# Designing a minibinder against the toxin RelE

A methionine on a helix of RelE, an addiction module toxin from Coriobacteriia, lay among leucines and charged residues at the site of an 84-residue minibinder. All structures and binding outcomes described here were predictions, with no affinity measurements behind them.

Target sequence, possibly one domain of the protein: MYEVVFYERANGRAPAQEFLDSLPIRLREKTLRSLMLLQELGPQLRGEETEHIRDGLFELRTKFGSDITRVFYFFFVGQKIVVTGGFIKKSQKTPRREIERALRCKRDWEEAHCEDA

Starting binder sequence: QKEVPFFLLRFRAPGRTYHAIFDRDGELRAYFVSRDASSSSASAYESDPDSLLQVVSAEGDTVRLRNRRTGKTYVFRDGKLYEE

Co-folded model of the target and the binder:
């Protein structure tokens, strides 16, 4: 079983938690359910709910009505799923800026948690 | 003290731990936060007001929840949920 951990910026704020707090109640409930399934299944999560974007970055998608939440995550050593953040985008391709932001968070996490001394 | 099957999502944010409890059909039944700070009072727990199960008390590592539709109570302790 994987452990879900939210990436934290240097100021201690977690973009993923801020994103969840910003969601309308029904969309937040559905997004939390998707995160629960990701926690339970880890790399075995299949179907339209997840997509590998690039460089080990994945996108978790949750639909409710015309809204789609997109939550970025990656797998890390020690059976961790690190969640970098999320956004709402209606029926459009994920912007490159959002992907690049998530990849910067991934790099920052990996540098901060390097096991090699 | 009969254990209730459920799924738990638990995630940590600065100074807080969030709990999302889902029934076996995958429906969210409780969503509440516990603070990691030194304040150990029952008021240190907050439920999402739209959750079916609401935190009604907390003592130590035990949280009591009440179904706001039926009035039935549950105990959440050690990552498990029990009927009261």
């Amino acid at each position: 079983m994987y452990e879900v951990v939210f990436y934290e910026r240097a100021n201690g704020r977690a973009p993923a938690q801020e994103f969840l707090d910003s969601l309308p109640i029904r969309l937040r409930e559905k997004t939390l359910r998707s995160l629960m399934l990701l926690q339970e299944l880890g790399p075995q999560l299949r179907g339209e709910e997840t997509e590998h974007i690039r460089d080990g970055l994945f996108e978790l998608r949750t639909k409710f009505g015309s809204d789609i939440t997109r939550v970025f995550y990656f797998f890390f050593v020690g059976q961790k799923i690190v969640v970098t953040g999320g956004f709402i985008k209606k029926s459009q391709k994920t912007p490159r800026r959002e992907i690049e932001r998530a990849l910067r968070c991934k790099r920052d996490w990996e540098e901060a948690h390097c096991e090699d001394a | 003290q009969k254990e209730v099957p459920f799924f738990l999502l638990r995630f940590r944010a600065p100074g807080r731990t969030y709990h999302a409890i889902f029934d076996r059909d995958g429906e969210l039944r409780a969503y509440f936060v516990s603070r990691d700070a030194s304040s150990s009072s029952a008021s240190a727990y907050e439920s999402d007001p739209d959750s079916l199960l609401q935190v009604v008390s907390a003592e130590g590592d035990t949280v009591r929840l009440r179904n706001r539709r039926t009035g039935k109570t549950y105990v959440f302790r050690d990552g498990k949920l029990y009927e009261e």

That methionine, target M36, touched binder F7, L9 and F22. Nearby, target L32 met binder L9, F11, F22 and Y31, and target R28 formed a salt bridge with binder D48. Each variant was made from and compared with the working design, initially this starting binder.

## 1. P14G and S57L

Binder P14, in a loop, touched target E8 and G12, whereas S57, in strand 5, had no lasting contact. Replacing them with glycine and leucine was predicted to destabilize the complex, and neither edit was kept. The variant could not be placed reliably. Glycine may have loosened the loop, but the two effects could not be separated.

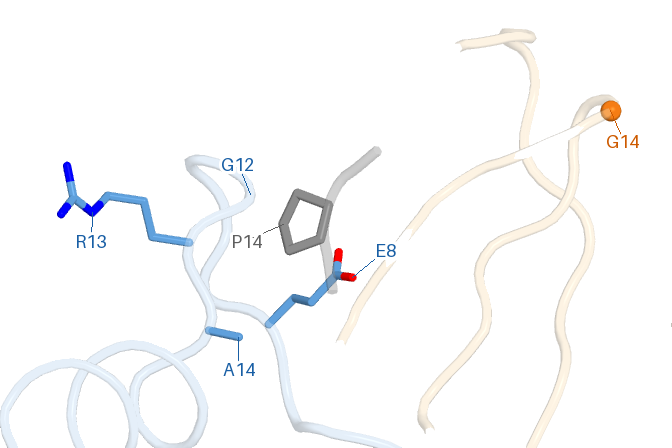
P14G overlaid on the earlier pose near target E8, G12, R13 and A14, with the old side chain gray, the new orange and the target blue. In every panel, a dashed line is a polar contact in that particular model; some don't hold up in repeat predictions, and the text doesn't count them.

## 2. R69K

Binder loop residue R69 had no consistent contact with the target. With lysine there, predicted binding was essentially unchanged, and the working design retained arginine. Lysine also stayed clear of the target, so preserving the charge presumably altered little.

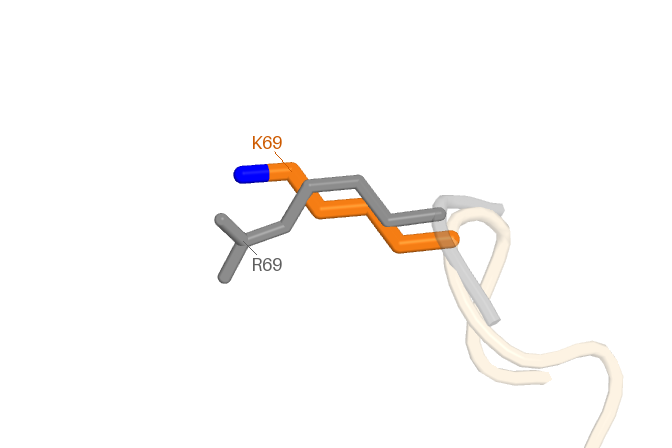
R69K, with no target residue close enough to be drawn.

## 3. G26W

The backbone of binder G26, in a loop, hydrogen-bonded to target R33. Tryptophan here was expected to reduce affinity and was discarded. No dependable binding geometry emerged. The bulky ring may have crowded the helix or disfavored a backbone shape available to glycine.

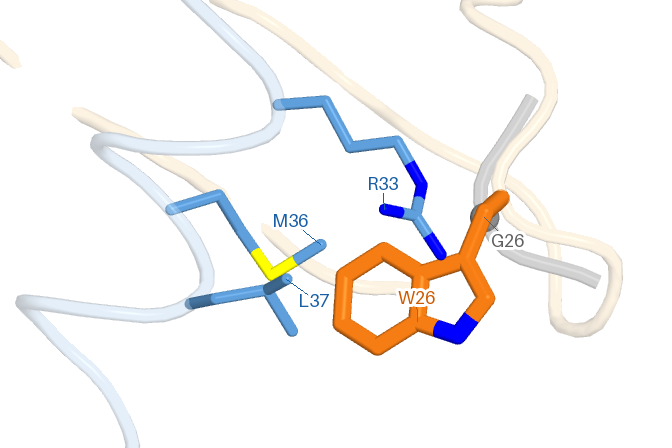
G26W overlaid on the earlier pose near target R33, M36 and L37.

## 4. F22D and L28I

Binder F22, in strand 2, rested against target L32, R33 and M36, while loop residue L28 touched target E29. The variant with aspartate and isoleucine was far less likely to bind, by the model, and was dropped. Its placement was uncertain. A charge against the nonpolar helix face was a plausible cause, although isoleucine could have contributed.

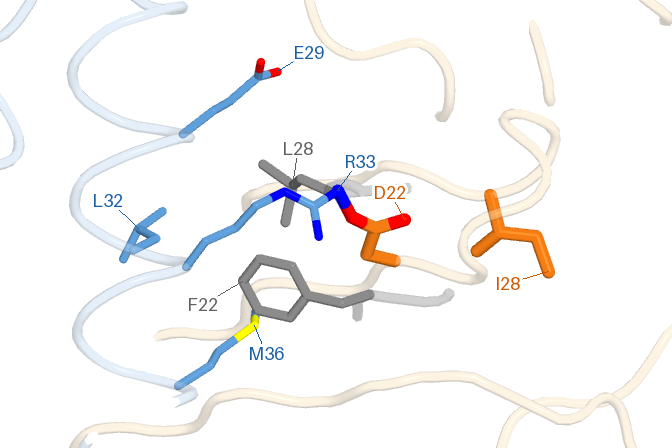
F22D and L28I with target E29, L32, R33 and M36.

## 5. R12V and H19R

Binder R12, in strand 1, only grazed target F6, and H19, in strand 2, made no sustained contact. With valine and arginine in their places, predicted binding was greatly improved, and this variant became the working design.

V12 formed backbone-to-backbone hydrogen bonds with target V4 and F6, while R19 stayed off the interface. Valine favors an extended backbone and may have helped strand 1 pair with the target strand, though neither edit was tested alone.

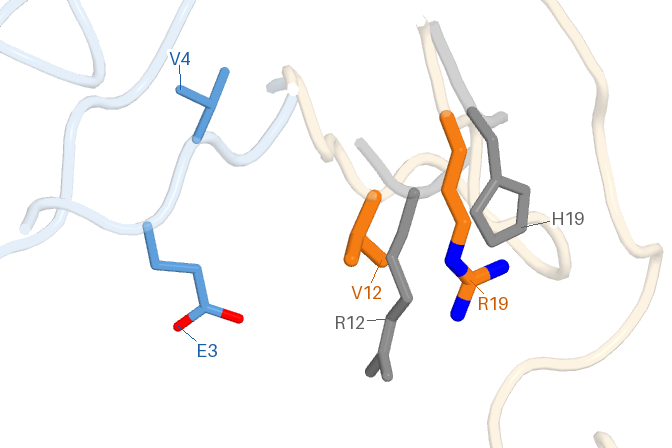
R12V and H19R with target E3 and V4.

## 6. F22S

Serine replaced the binder phenylalanine lying against target L32, R33 and M36. The edit was predicted to be severely damaging and was rejected. The model found no convincing arrangement, probably because a small polar side chain left this nonpolar patch uncovered.

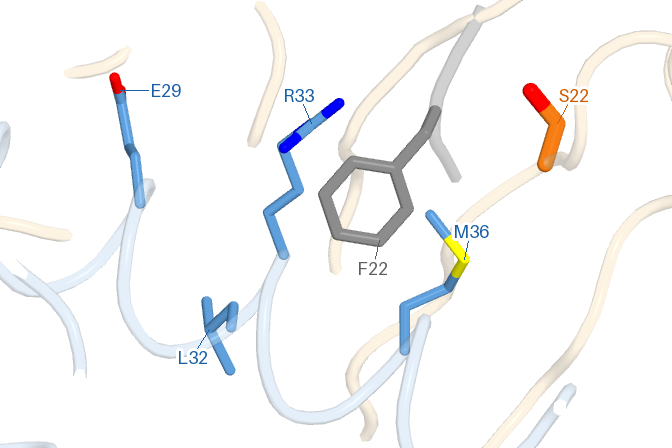
F22S overlaid on the earlier pose near target E29, L32, R33 and M36.

## 7. P14L

In the working design, binder P14 touched target E8 and A14. Leucine was expected to enhance affinity and was carried forward. It preserved those contacts, reached target R13 and gained a backbone hydrogen bond to E8. Unlike proline, leucine has a backbone NH to donate, which, together with its longer reach, may explain the gain.

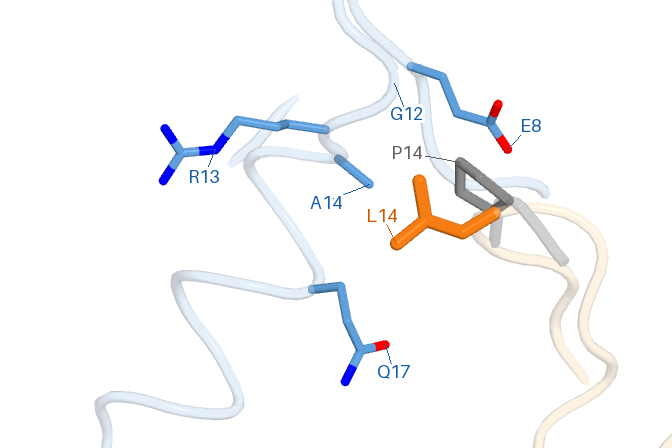
P14L with target E8, G12, R13, A14 and Q17.

## 8. F22L

Binder F22, covering target L32, R33 and M36, was changed to leucine. Predicted binding was sharply reduced, so phenylalanine stayed. The complex had no well-defined geometry. Hydrophobicity alone was apparently insufficient, suggesting that the patch suited a broad, flat ring.

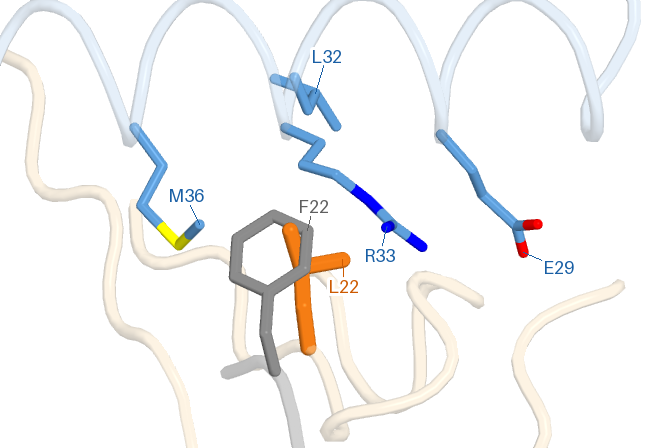
F22L with target E29, L32, R33 and M36.

## 9. F7L

Binder F7, in strand 1, leaned on target M36. Leucine was predicted to be tolerated, with no clear gain, and was not adopted. It still touched M36, so this contact seemed to need nonpolar surface without requiring an aromatic ring.

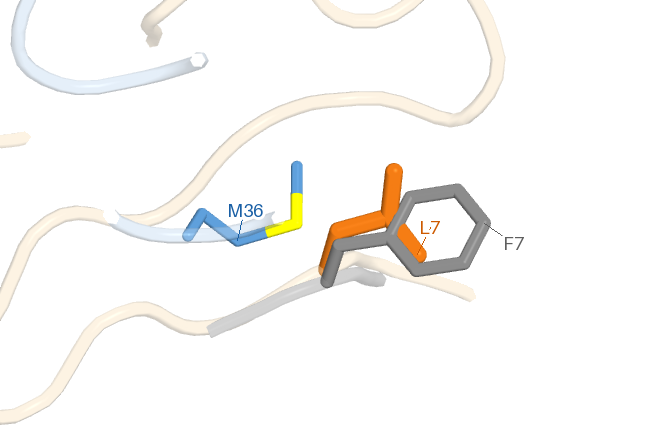
F7L with target M36.

## 10. F22Y

Tyrosine added a hydroxyl to the binder ring that met target L32, R33 and M36. This was predicted to destabilize the complex strongly, and the edit was set aside. No trustworthy placement was obtained. The hydroxyl may have been crowded, or buried without a hydrogen-bonding partner.

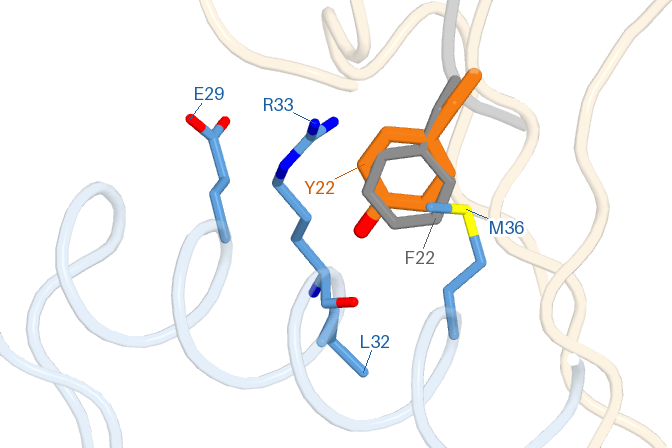
F22Y with target E29, L32, R33 and M36.

## 11. F7M and F22W

Binder F7, touching target M36, became methionine, and F22, touching target L32, R33 and M36, became tryptophan. The variant was less likely to bind, by the model, and was not retained. Both new residues kept the same partners, so the contacts did not explain the decline. Tryptophan may have fitted imperfectly, but methionine could also have been responsible.

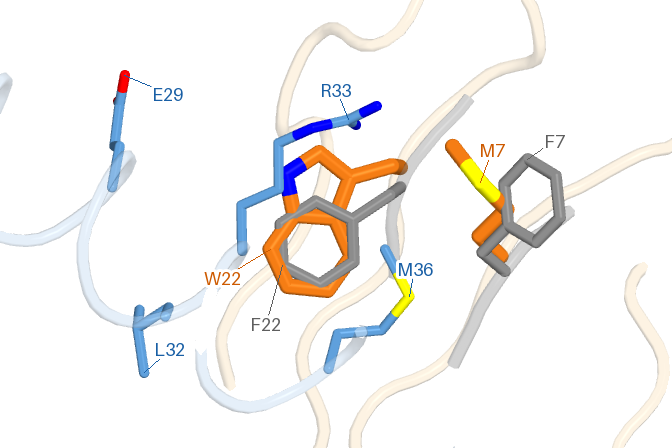
F7M and F22W with target E29, L32, R33 and M36.

## 12. G15M

Binder loop residue G15 merely brushed target E8. Methionine there was expected to reduce affinity greatly, and glycine remained. The binder's position became uncertain. So light a contact hardly explained the loss; perhaps the turn depended on backbone angles that glycine adopts easily.

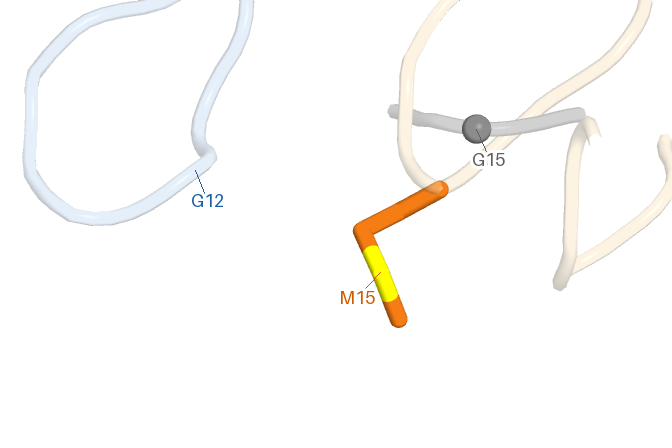
G15M with target G12.

## 13. F11L

Binder F11, in strand 1, now lay against target V4 and F6. With leucine in its place, predicted binding was much reduced, and the edit was abandoned. The model could not settle on a complex. The smaller side chain probably lost aromatic packing beside the paired strands.

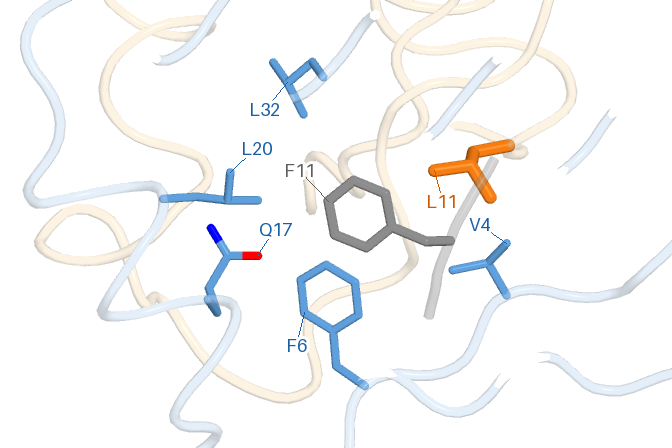
F11L overlaid on the earlier pose near target V4, F6, Q17, L20 and L32.

## 14. Y31F

Binder Y31, in strand 3, contacted target L32. Removing its hydroxyl was predicted to be highly damaging, so tyrosine was retained. No reliable arrangement was found. The L32 contact alone did not account for this, but the hydroxyl may have served a polar role near target Q17 or within the binder.

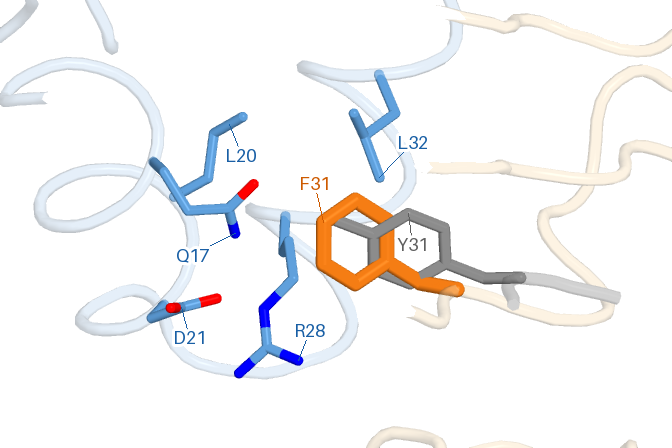
Y31F with target Q17, L20, D21, R28 and L32.

## 15. L28E

Binder L28, lying against target E29, became glutamate. By the model, this variant was much less likely to bind, and it went no further. It lacked a credible bound position. The edit exchanged nonpolar surface for a negative charge, which target E29 probably repelled.

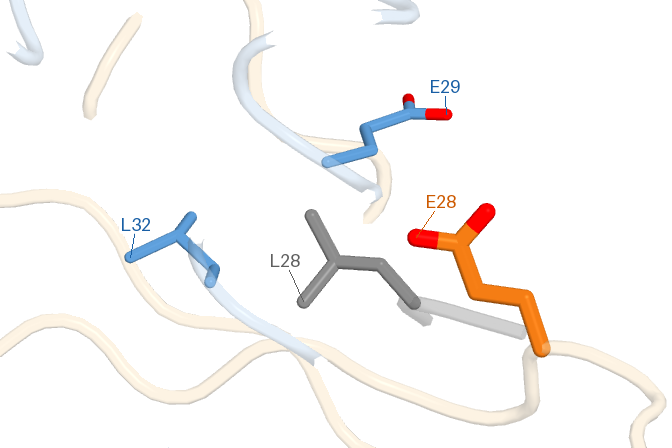
L28E overlaid on the earlier pose near target E29 and L32.

## 16. F11Y

Tyrosine replaced binder F11, whose ring touched target V4 and F6. The edit was predicted to stabilize the complex and entered the working design. Y11 kept both contacts and also touched and hydrogen-bonded to target Q17. The ring evidently preserved the packing, while the hydroxyl probably found a partner in the glutamine.

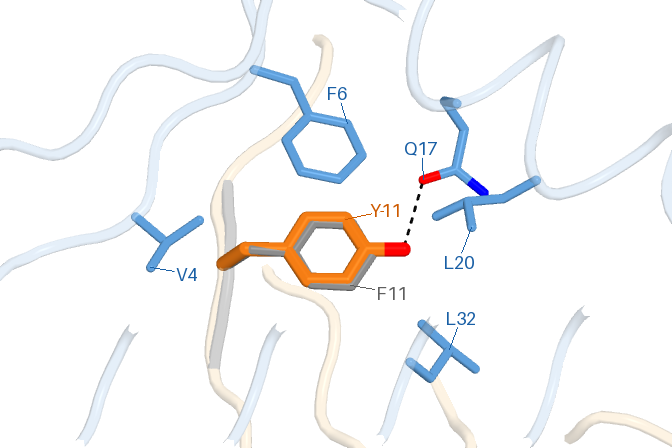
F11Y with target V4, F6, Q17, L20 and L32.

## 17. L9V

Binder L9, in strand 1, nestled among target L32, L35, M36 and Q39. Shortening it to valine was expected to reduce affinity substantially, and leucine was kept. V9 touched L35, M36 and Q39 but no longer reached L32, and binder L8 lost its backbone hydrogen bond to Q39. Leucine's length seemed to help seat this stretch of strand.

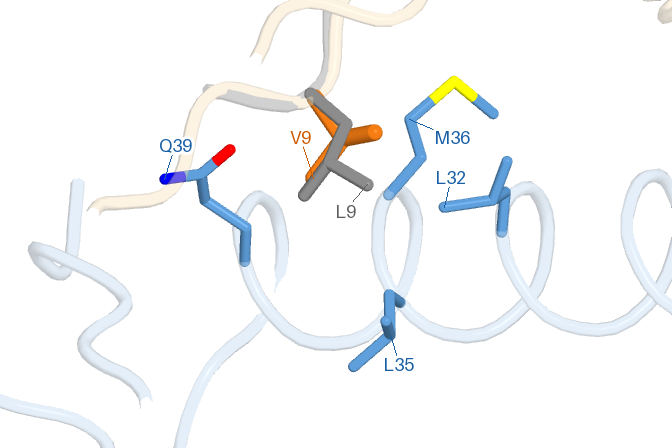
L9V with target L32, L35, M36 and Q39.

## 18. Y11E and L14A

Binder Y11 touched target V4, F6 and Q17, hydrogen-bonding to the last. Binder L14 touched target E8, R13 and A14, with a backbone hydrogen bond to E8. Substituting glutamate and alanine was predicted to destabilize the complex severely, and both edits were discarded. The variant's placement was unresolved. Losing the ring, adding a charge and trimming the loop side chain could each have contributed.

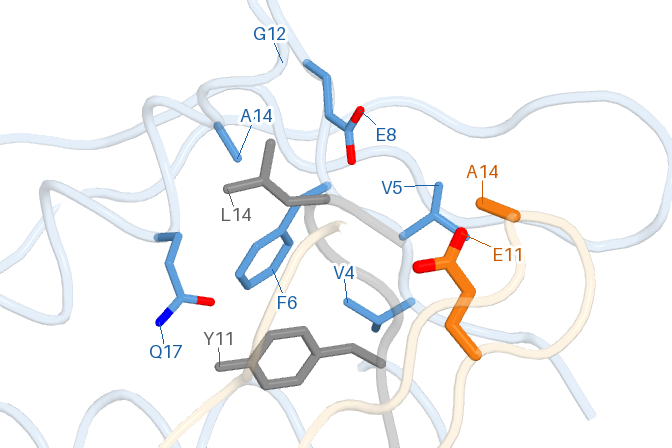
Y11E and L14A with target V4, V5, F6, E8, G12, A14 and Q17.

## 19. L28T

Threonine replaced binder L28 beside target E29. Predicted binding was reduced, and the working design stood. T28 still touched E29, so no lost partner explained the result. The shorter, more polar side chain may have covered the glutamate's aliphatic portion less well.

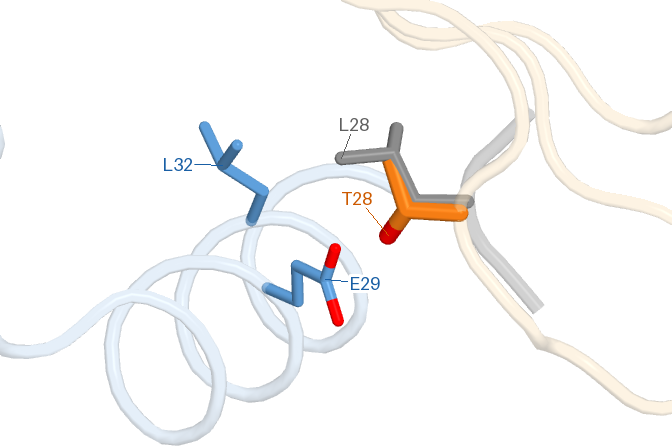
L28T with target E29 and L32.

## The final design and what the target favors

The best design carried F11Y, R12V, P14L and H19R. It had a confidently modelled interface and was far more likely to bind than the starting design, by the model.

Final binder sequence: QKEVPFFLLRYVALGRTYRAIFDRDGELRAYFVSRDASSSSASAYESDPDSLLQVVSAEGDTVRLRNRRTGKTYVFRDGKLYEE

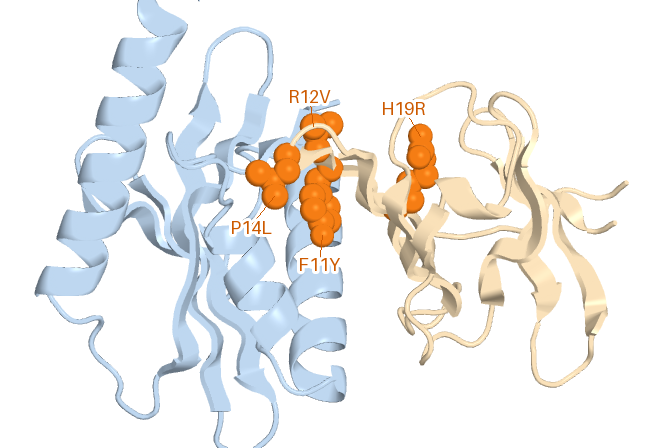
The final complex, with the target pale blue, the binder pale orange and the side chains that differ from the start as orange spheres.

The predictions favored a binder that gripped both the target's strand at V4 and F6 and its helix face at L32, L35 and M36. On the strand side, they favored backbone pairing through binder V12, introduced together with R19, and an aromatic ring at position 11, preferably tyrosine reaching target Q17. The adjoining binder loop did best with leucine at 14 and glycine at 15.

On the helix side, the predictions favored binder L9 for its reach and F22 for its nonpolar ring, while position 7 accepted phenylalanine or leucine. They also favored retaining binder G26, L28 and Y31, whose final contacts included a hydrogen bond to target Q17. Salt bridges from binder E27 and D48 to target K30 and R28, respectively, were modelled but not tested by edits.

The predictions argued against shrinking binder residues 9, 11 or 22, adding polarity at 22 or 28, putting bulky side chains at 15 or 26, and removing the hydroxyl of Y31.